Side-chain swaps in a nanobody directed at a C-type lysozyme inhibitor domain

The target is a C-type lysozyme inhibitor domain-containing protein from Pseudomonadota.

Target sequence: MIRHAAIFLLVSLCTACGSYKAVRPSAPIPVVAEAETYSVNYEAANGQRITAVYINSNSPMTVELRQGNTVESLKQIQSWAKGVEYSNLSTRWHVQEGFATLTRRGKPIVFTEIIE

Starting nanobody, numbered sequentially along the chain: EVQLVESGGGVVQPGGSLRLSCAASGFTIGDYAMYWYRQAAGIERELIASINPIGITKYVDSVKGRFTISRDNSENTMYLQMNSLRAEDTGLYYCAKREPAPPGRPPGRRSMKYWGQGTLVTVSS

This is the structural model for those sequences.
């Protein structure tokens, strides 16, 4: 009597919620909740390239913009509905989905994420 | 509920053309970077093309000049026009969208969270 009731309860508790049927296929991009530090490569239409190293362990969070032999460190100054903005005295970097806008001396340049 | 549905795959001879569609629902496709991946047998998926919210497109070298990604926001649909197809283009083609970044974090190299089920392209003589 008790054995059959326990078996039925255990079976009902083993029901997995399968509202999402498709198994997520493996992706070439790492899944892990973002590391505290990671880099993203960007390219402007004129061929300029920037490697942005995001350092999320800093307070405030920072980014290093690496371009050729130069490295510029910027502090996060704002979160927007669309993206995050970083700045120092001379440079702004506003990063959004798949692109970022670099502004120096009031001149914006759009950098797009480099596909692998 | 976010859904992506690919269509337009088929069998085509080398040198032929196909147009793939990715119909999106549950979000506005023009507000996000969108991606095409392909997967050949025995190989991990590879990213081949992207379009961002401001309409800038990027391609891997193996498809540049042959493939064109585009978007029709009124139909909430992304496309991949594939011309001059080669046997090496054979594979399962997926559209994808990234997981949104947490508030206050930069969007970066996040995993693709949303995938369609894929559409098969076979290039054979």
């Amino acid at each position: 009597m008790i054995r059959h009731a326990a078996i039925f309860l255990l079976v009902s508790l083993c029901t997995a919620c399968g509202s999402y049927k498709a198994v997520r296929p493996s992706a070439p991009i790492p899944v892990v909740a973002e590391a505290e530090t990671y880099s993203v490569n960007y390219e402007a239409a004129n061929g300029q390239r920037i490697t942005a190293v995001y350092i999320n362990s800093n307070s405030p969070m920072t980014v290093e913009l690496r371009q050729g032999n130069t490295v510029e460190s910027l502090k996060q100054i704002q979160s927007w509905a669309k993206g995050v903005e970083y700045s120092n005295l001379s440079t702004r970097w506003h990063v959004q989905e798949g692109f970022a806008t670099l502004t120096r001396r009031g001149k914006p340049i759009v950098f797009t994420e480099i596909i692998e | 509920e976010v859904q992506l549905v690919e269509s337009g795959g088929g069998v085509v001879q080398p040198g032929g053309s196909l147009r793939l569609s990715c119909a999106a629902s549950g979000f506005t496709i023009g507000d996000y970077a969108m991606y095409w991946y392909r997967q050949a047998a025995g190989i991990e998926r590879e990213l081949i093309a992207s379009i961002n919210p401001i309409g800038i497109t990027k391609y891997v070298d193996s498809v540049k000049g042959r493939f064109t990604i585009s978007r029709d926001n009124s139909e909430n649909t992304m496309y991949l026009q594939m011309n001059s197809l080669r046997a090496e283009d054979t594979g399962l083609y997926y559209c994808a969208k990234r997981e949104p970044a947490p508030p206050g974090r930069p969007p970066g190299r996040r995993s693709m969270k949303y995938w369609g089920q894929g559409t098969l392209v076979t290039v054979s003589s």

All structures and outcomes here are computed, not measured, and come from evaluating the interface of each predicted complex.

Trial 1. With p.Arg98Gly + p.Met112Thr, the design ranks far worse than the starting nanobody, which serves as the reference. In the binder's CDR3, Arg98 forms a salt bridge with target Glu113, while Met112 has no regular partner. The variant cannot be placed reliably on the target, so loss of that charge pair is only a possible cause.

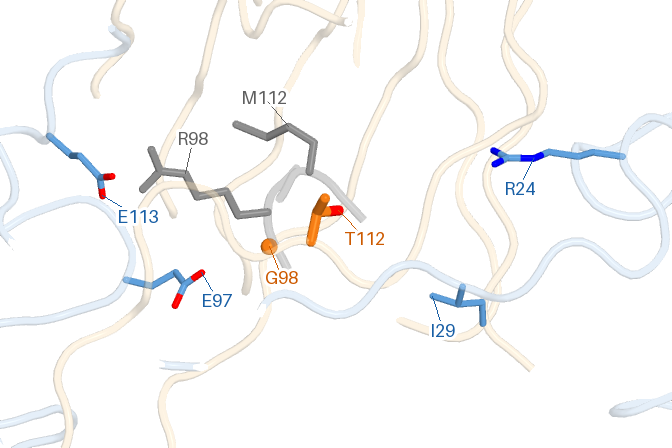
Close-up of p.Arg98Gly + p.Met112Thr, with old side chains gray, new ones orange and target residues, including Glu97 and Glu113, blue. Each close-up shows one of several predicted models, with close polar atoms joined by dashes; the text counts only contacts that most of the models share.

Trial 2. Predicted affinity is lower for p.Asn52Trp + p.Arg98Tyr. In CDR2, tryptophan rests against target Gly98, which asparagine only grazes, while binder Tyr98 meets target Ile115 in place of the Glu113 salt bridge. The nanobody shifts, and its new packing apparently fails to compensate for the interactions surrendered.

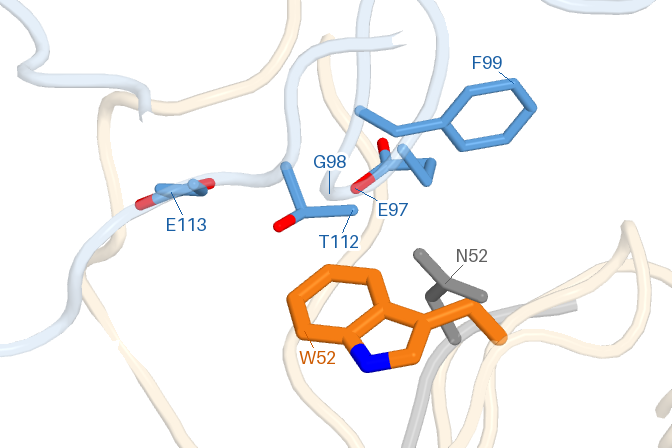
The p.Asn52Trp swap with target Glu97, Gly98, Phe99 and Thr112.

Trial 3. The combination p.Gly55Asp + p.Ser111Gly + p.Met112Ile is predicted to be tolerated, ranking about level with the reference, and is not kept. None of these binder positions engages the target consistently before or after, which probably explains the indifference despite some rearranged packing elsewhere.

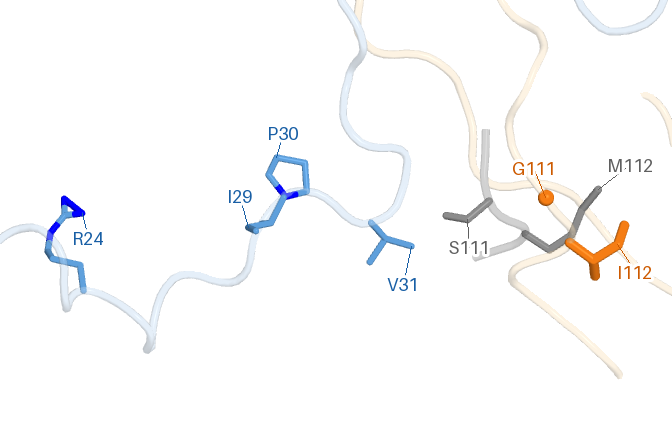
The swaps p.Ser111Gly + p.Met112Ile with target Arg24, Ile29, Pro30 and Val31.

Trial 4. The pair p.Arg98His + p.Pro106Asn is predicted to destabilize the complex. In CDR3, Pro106 lies against target Tyr54 and forms a backbone hydrogen bond with Tyr38. Asparagine retains both partners, hydrogen-bonds to target Tyr86 and reaches Val84 and Val95. Histidine, however, finds nothing to replace target Glu113, again suggesting that the salt bridge matters.

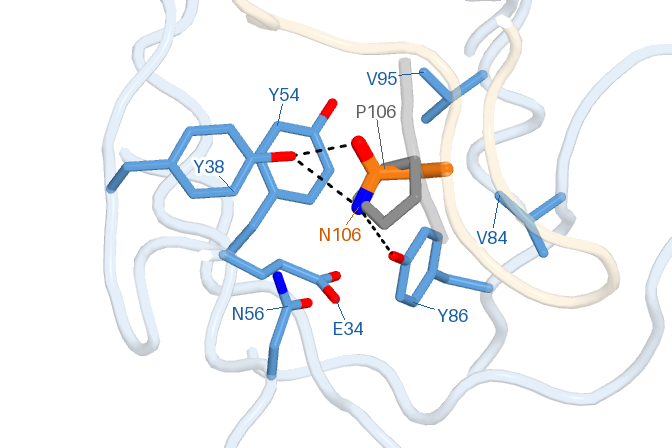
The p.Pro106Asn swap among target Tyr38, Tyr54, Val84, Tyr86 and Val95.

Trial 5. The variant p.Lys58His + p.Gly104Ile ranks lower. Lys58 in CDR2 pairs with target Glu43, hydrogen-bonds to Thr112 and touches Ile115; histidine exchanges all this for packing against target Ile114 in a shifted pose. Binder position 104 keeps its backbone hydrogen bond to target Gln76, so the CDR2 losses seem the likelier cause, although the swaps are not separated.

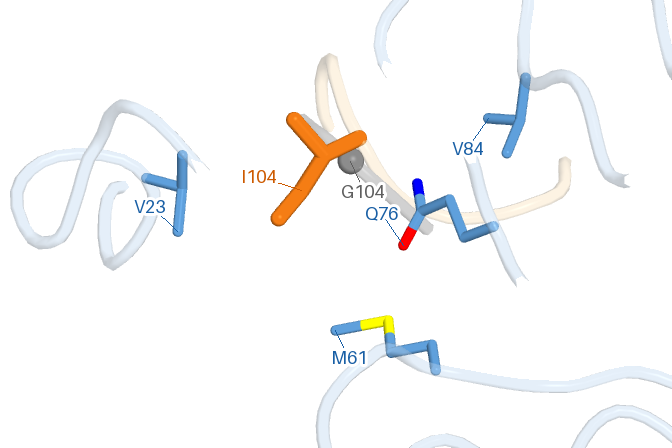
The p.Gly104Ile swap with target Met61, Gln76 and Val84, the old binder superposed on the new pose.

Trial 6. Introducing p.Pro106Phe + p.Lys113Tyr is predicted to be damaging. Binder Lys113 has no lasting target contact, whereas Pro106 sits against target Tyr38 and Tyr54. Replacing a compact, rigid proline with a large aromatic residue may disturb CDR3, but the modelled complex is too uncertain to show this.

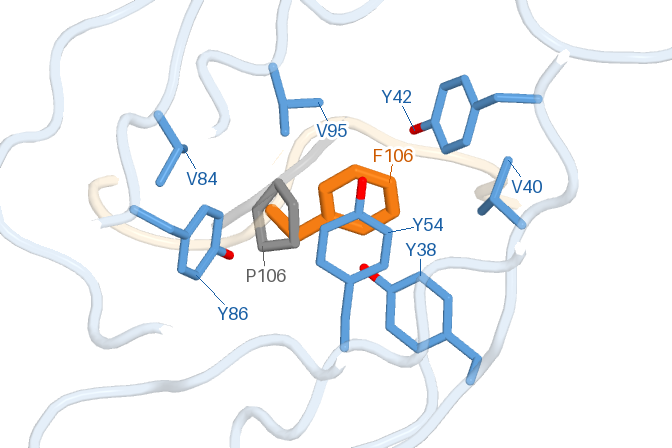
The p.Pro106Phe swap with target Tyr38, Tyr42, Tyr54 and Tyr86.

Trial 7. On its own, p.Gly104Arg leaves predicted affinity essentially unchanged and is not carried forward. The hydrogen bond to target Gln76 uses the binder's backbone and persists, which plausibly explains why so different a side chain is accepted.

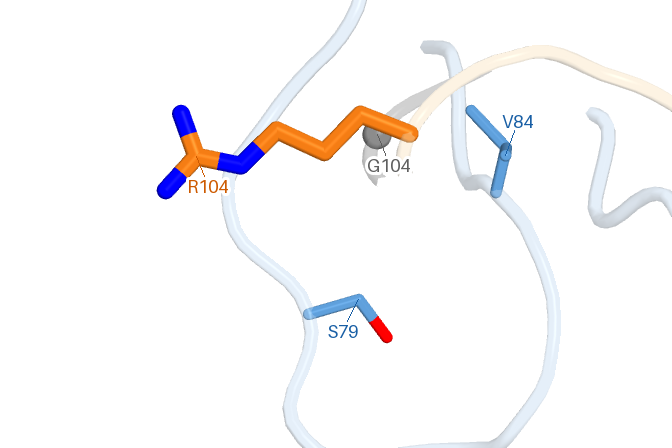
The p.Gly104Arg swap with target Ser79 and Val84.

Trial 8. The design bearing p.Tyr32Phe + p.Met112Asp ranks alongside the reference, which stays in place. In CDR1, phenylalanine leans on target Glu97, which tyrosine only brushes, and binder position 112 remains disengaged. The added packing brings no evident benefit.

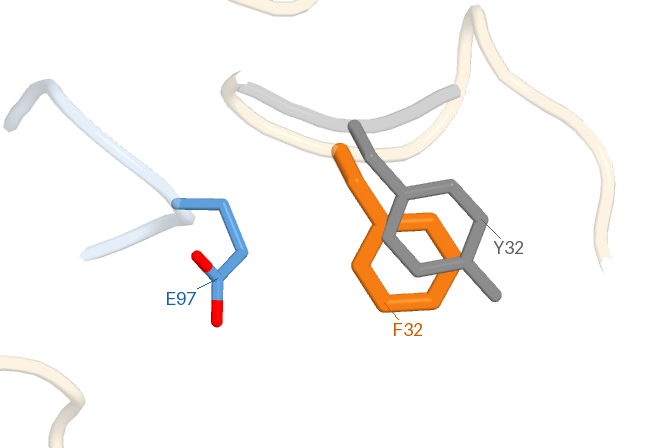
The p.Tyr32Phe swap beside target Glu97.

Trial 9. The CDR2 swaps p.Ser50Trp + p.Ile56Ser are predicted to be tolerated, without gain, and are not adopted. Tryptophan makes fuller contact with target Ile115, but binder Lys58 loses that residue, and Ser56 gives up most of isoleucine's contact with target Thr112. Gains and losses may cancel.

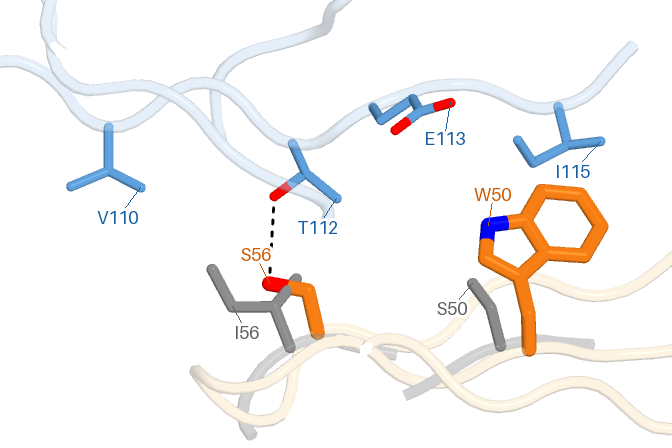
The swaps p.Ser50Trp + p.Ile56Ser with target Val110, Thr112, Glu113 and Ile115.

Trial 10. Predicted affinity stays about the same with p.Arg105His, and the reference is unchanged. This CDR3 arginine lies against target Asn56 and Met61, while histidine keeps only Met61. A long, positively charged side chain therefore seems dispensable here.

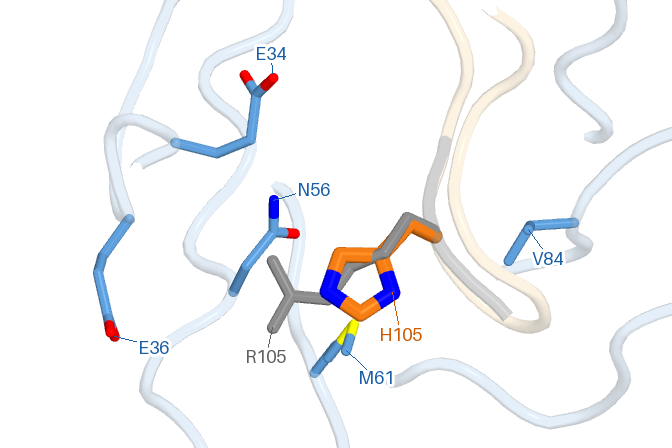
The p.Arg105His swap with target Glu36, Asn56 and Met61.

Trial 11. The single swap p.Lys58Gln is predicted to stabilize the complex, and the variant becomes the reference. Glutamine forgoes lysine's salt bridge to target Glu43 and hydrogen bond to Thr112, but fits against Thr112 and Ile115 and hydrogen-bonds to the backbone of Glu113. A neutral amide may suit this target strand better than lysine's charge or histidine's ring.

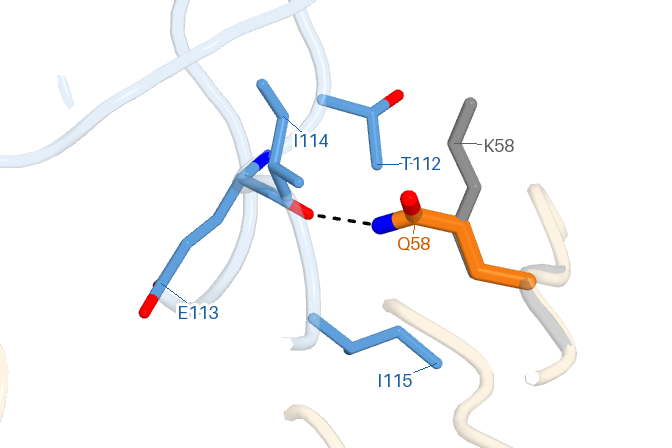
The p.Lys58Gln swap with target Thr112 through Ile115, the old binder overlaid on the new pose.

Trial 12. Against the new reference, p.Ser50Tyr ranks worse. Serine scarcely reaches target Ile115, whereas tyrosine contacts Thr112 and Ile115 and hydrogen-bonds to the Glu113 backbone. Binder Gln58 also gains a hydrogen bond to the backbone of target Ile115. These contacts do not explain the decline, and bulk alone is doubtful, since tryptophan is accommodated in trial 9.

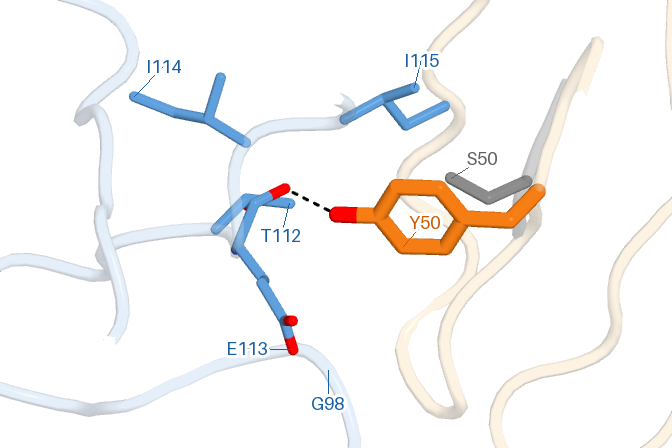
The p.Ser50Tyr swap with target Thr112, Glu113 and Ile115.

Trial 13. The CDR3 set p.Pro107Arg + p.Arg109Thr + p.Arg110Ser ranks level with the reference and is not retained. Binder Arg107 trades proline's packing against target Val95 and Gln96 for a backbone hydrogen bond to Tyr38 and a salt bridge to Glu97. Binder position 110 loses its own bridge to that glutamate, and position 109 loses only glancing contacts. Relocating the charge pair may preserve the balance.

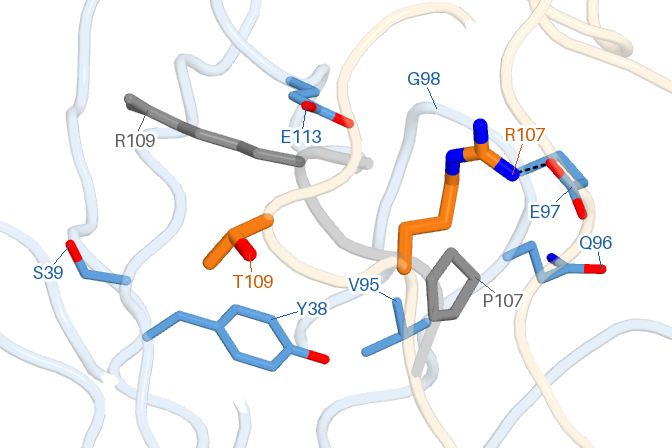
The swaps p.Pro107Arg + p.Arg109Thr with target Tyr38, Val95, Gln96 and Glu97.

Trial 14. Predicted affinity is higher with p.Arg105Phe + p.Met112Ile, and both swaps join Gln58 in the reference. Phenylalanine gives up the salt bridge that arginine now makes with target Glu36, keeps Met61 and adds Asn56. Binder Ala33 gains a backbone hydrogen bond to target Glu97. Aromatic packing against methionine is a plausible explanation, as binder Ile112 has no consistent partner, but neither swap is tested alone.

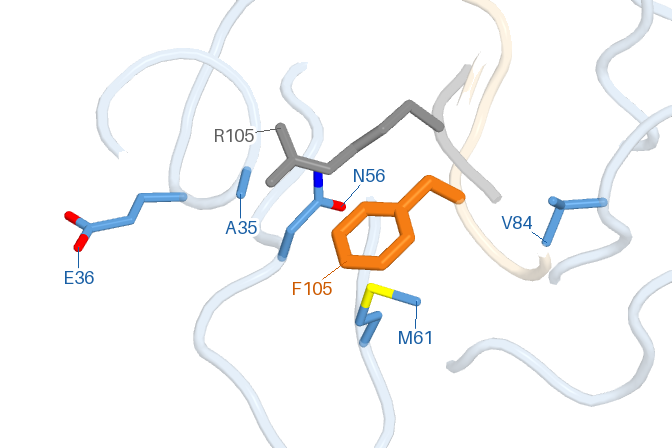
The p.Arg105Phe swap with target Glu36, Asn56 and Met61.

Trial 15. The combination p.Phe105Met + p.Pro106Leu + p.Ser111Lys is predicted to be severely damaging. Binder positions 105 and 106 lose target Tyr54, Asn56 and Met61, along with the hydrogen bond to Tyr38. Leucine instead meets target Val84, which methionine merely skims, and binder position 111 stays uninvolved. Both replacements at 105 and 106 are hydrophobic, suggesting that this patch also demands a particular shape.

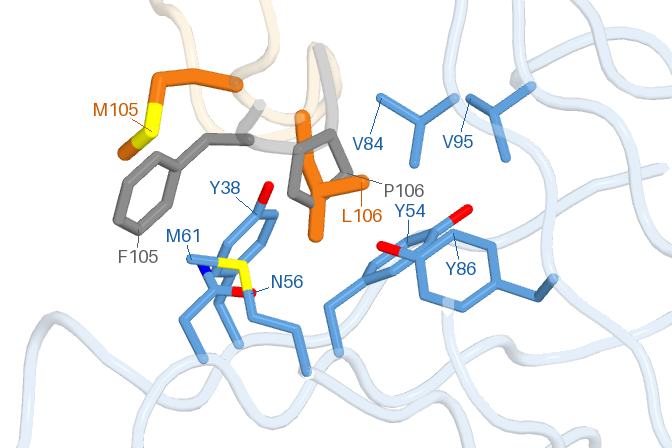
The swaps p.Phe105Met + p.Pro106Leu with target Tyr38, Tyr54, Asn56, Met61 and Val84.

Trial 16. Together, p.Tyr32Gly + p.Asn52Ile + p.Pro100Ser are predicted to be advantageous and enter the reference. Binder Ile52 extends asparagine's contact with target Gly98 to Phe99 and Thr112. In CDR3, Ser100 hydrogen-bonds to target Glu97, where proline has no stable partner. Binder Gly32 largely withdraws from that glutamate as Ala33 and Arg98 close against it, and binder Arg110 loses a salt bridge to target Glu34. Both nonpolar packing and the new hydrogen bond could contribute, in unknown shares.

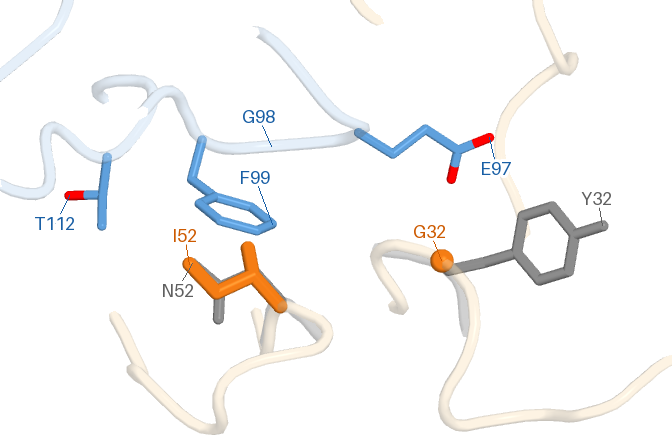
The swaps p.Tyr32Gly + p.Asn52Ile with target Glu97, Gly98, Phe99 and Thr112.

The best design overall carries p.Tyr32Gly + p.Asn52Ile + p.Lys58Gln + p.Pro100Ser + p.Arg105Phe + p.Met112Ile. It ranks far better than the start, and its interface is predicted with confidence.

Final sequence: EVQLVESGGGVVQPGGSLRLSCAASGFTIGDGAMYWYRQAAGIERELIASIIPIGITQYVDSVKGRFTISRDNSENTMYLQMNSLRAEDTGLYYCAKRESAPPGFPPGRRSIKYWGQGTLVTVSS

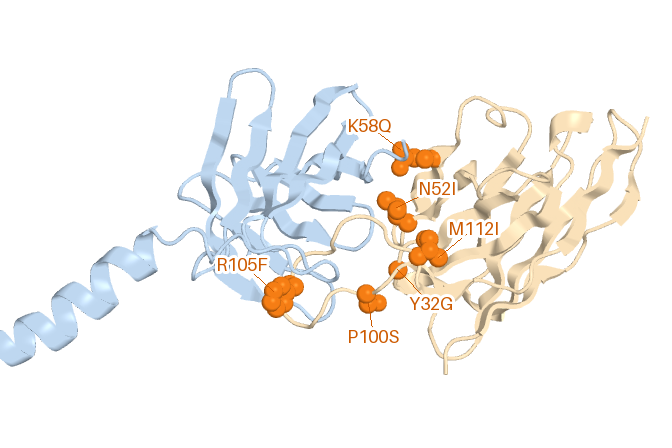
The whole final complex, with the target pale blue, the binder pale orange and side chains differing from the start as orange spheres.

Against this target, the predictions favor a CDR3 with aromatic Phe105 against target Asn56 and Met61, followed by compact Pro106 against target Tyr38, Tyr54 and Val84. They also favor keeping binder Arg98 paired with target Glu113. In CDR2, the preferred design sets nonpolar Ile52, Pro53, Ile54 and Ile56 across target Phe99, Val110 and Thr112, with a neutral amide at binder position 58 bonding to the target backbone. That glutamine is the only gain traced to a single swap. Around the remaining charged target residues, binder Ala33 and Ser100 hydrogen-bond to Glu97, and binder Asp31 pairs with Lys82.

The predictions discourage replacing binder Arg98 or Pro106, since every such variant ranks lower, although each carries other swaps too. They also disfavor tyrosine at binder position 50 alongside Gln58, whereas positions 104, 111 and 112 can accept some variation. Extra contacts and salt bridges do not by themselves ensure higher predicted affinity.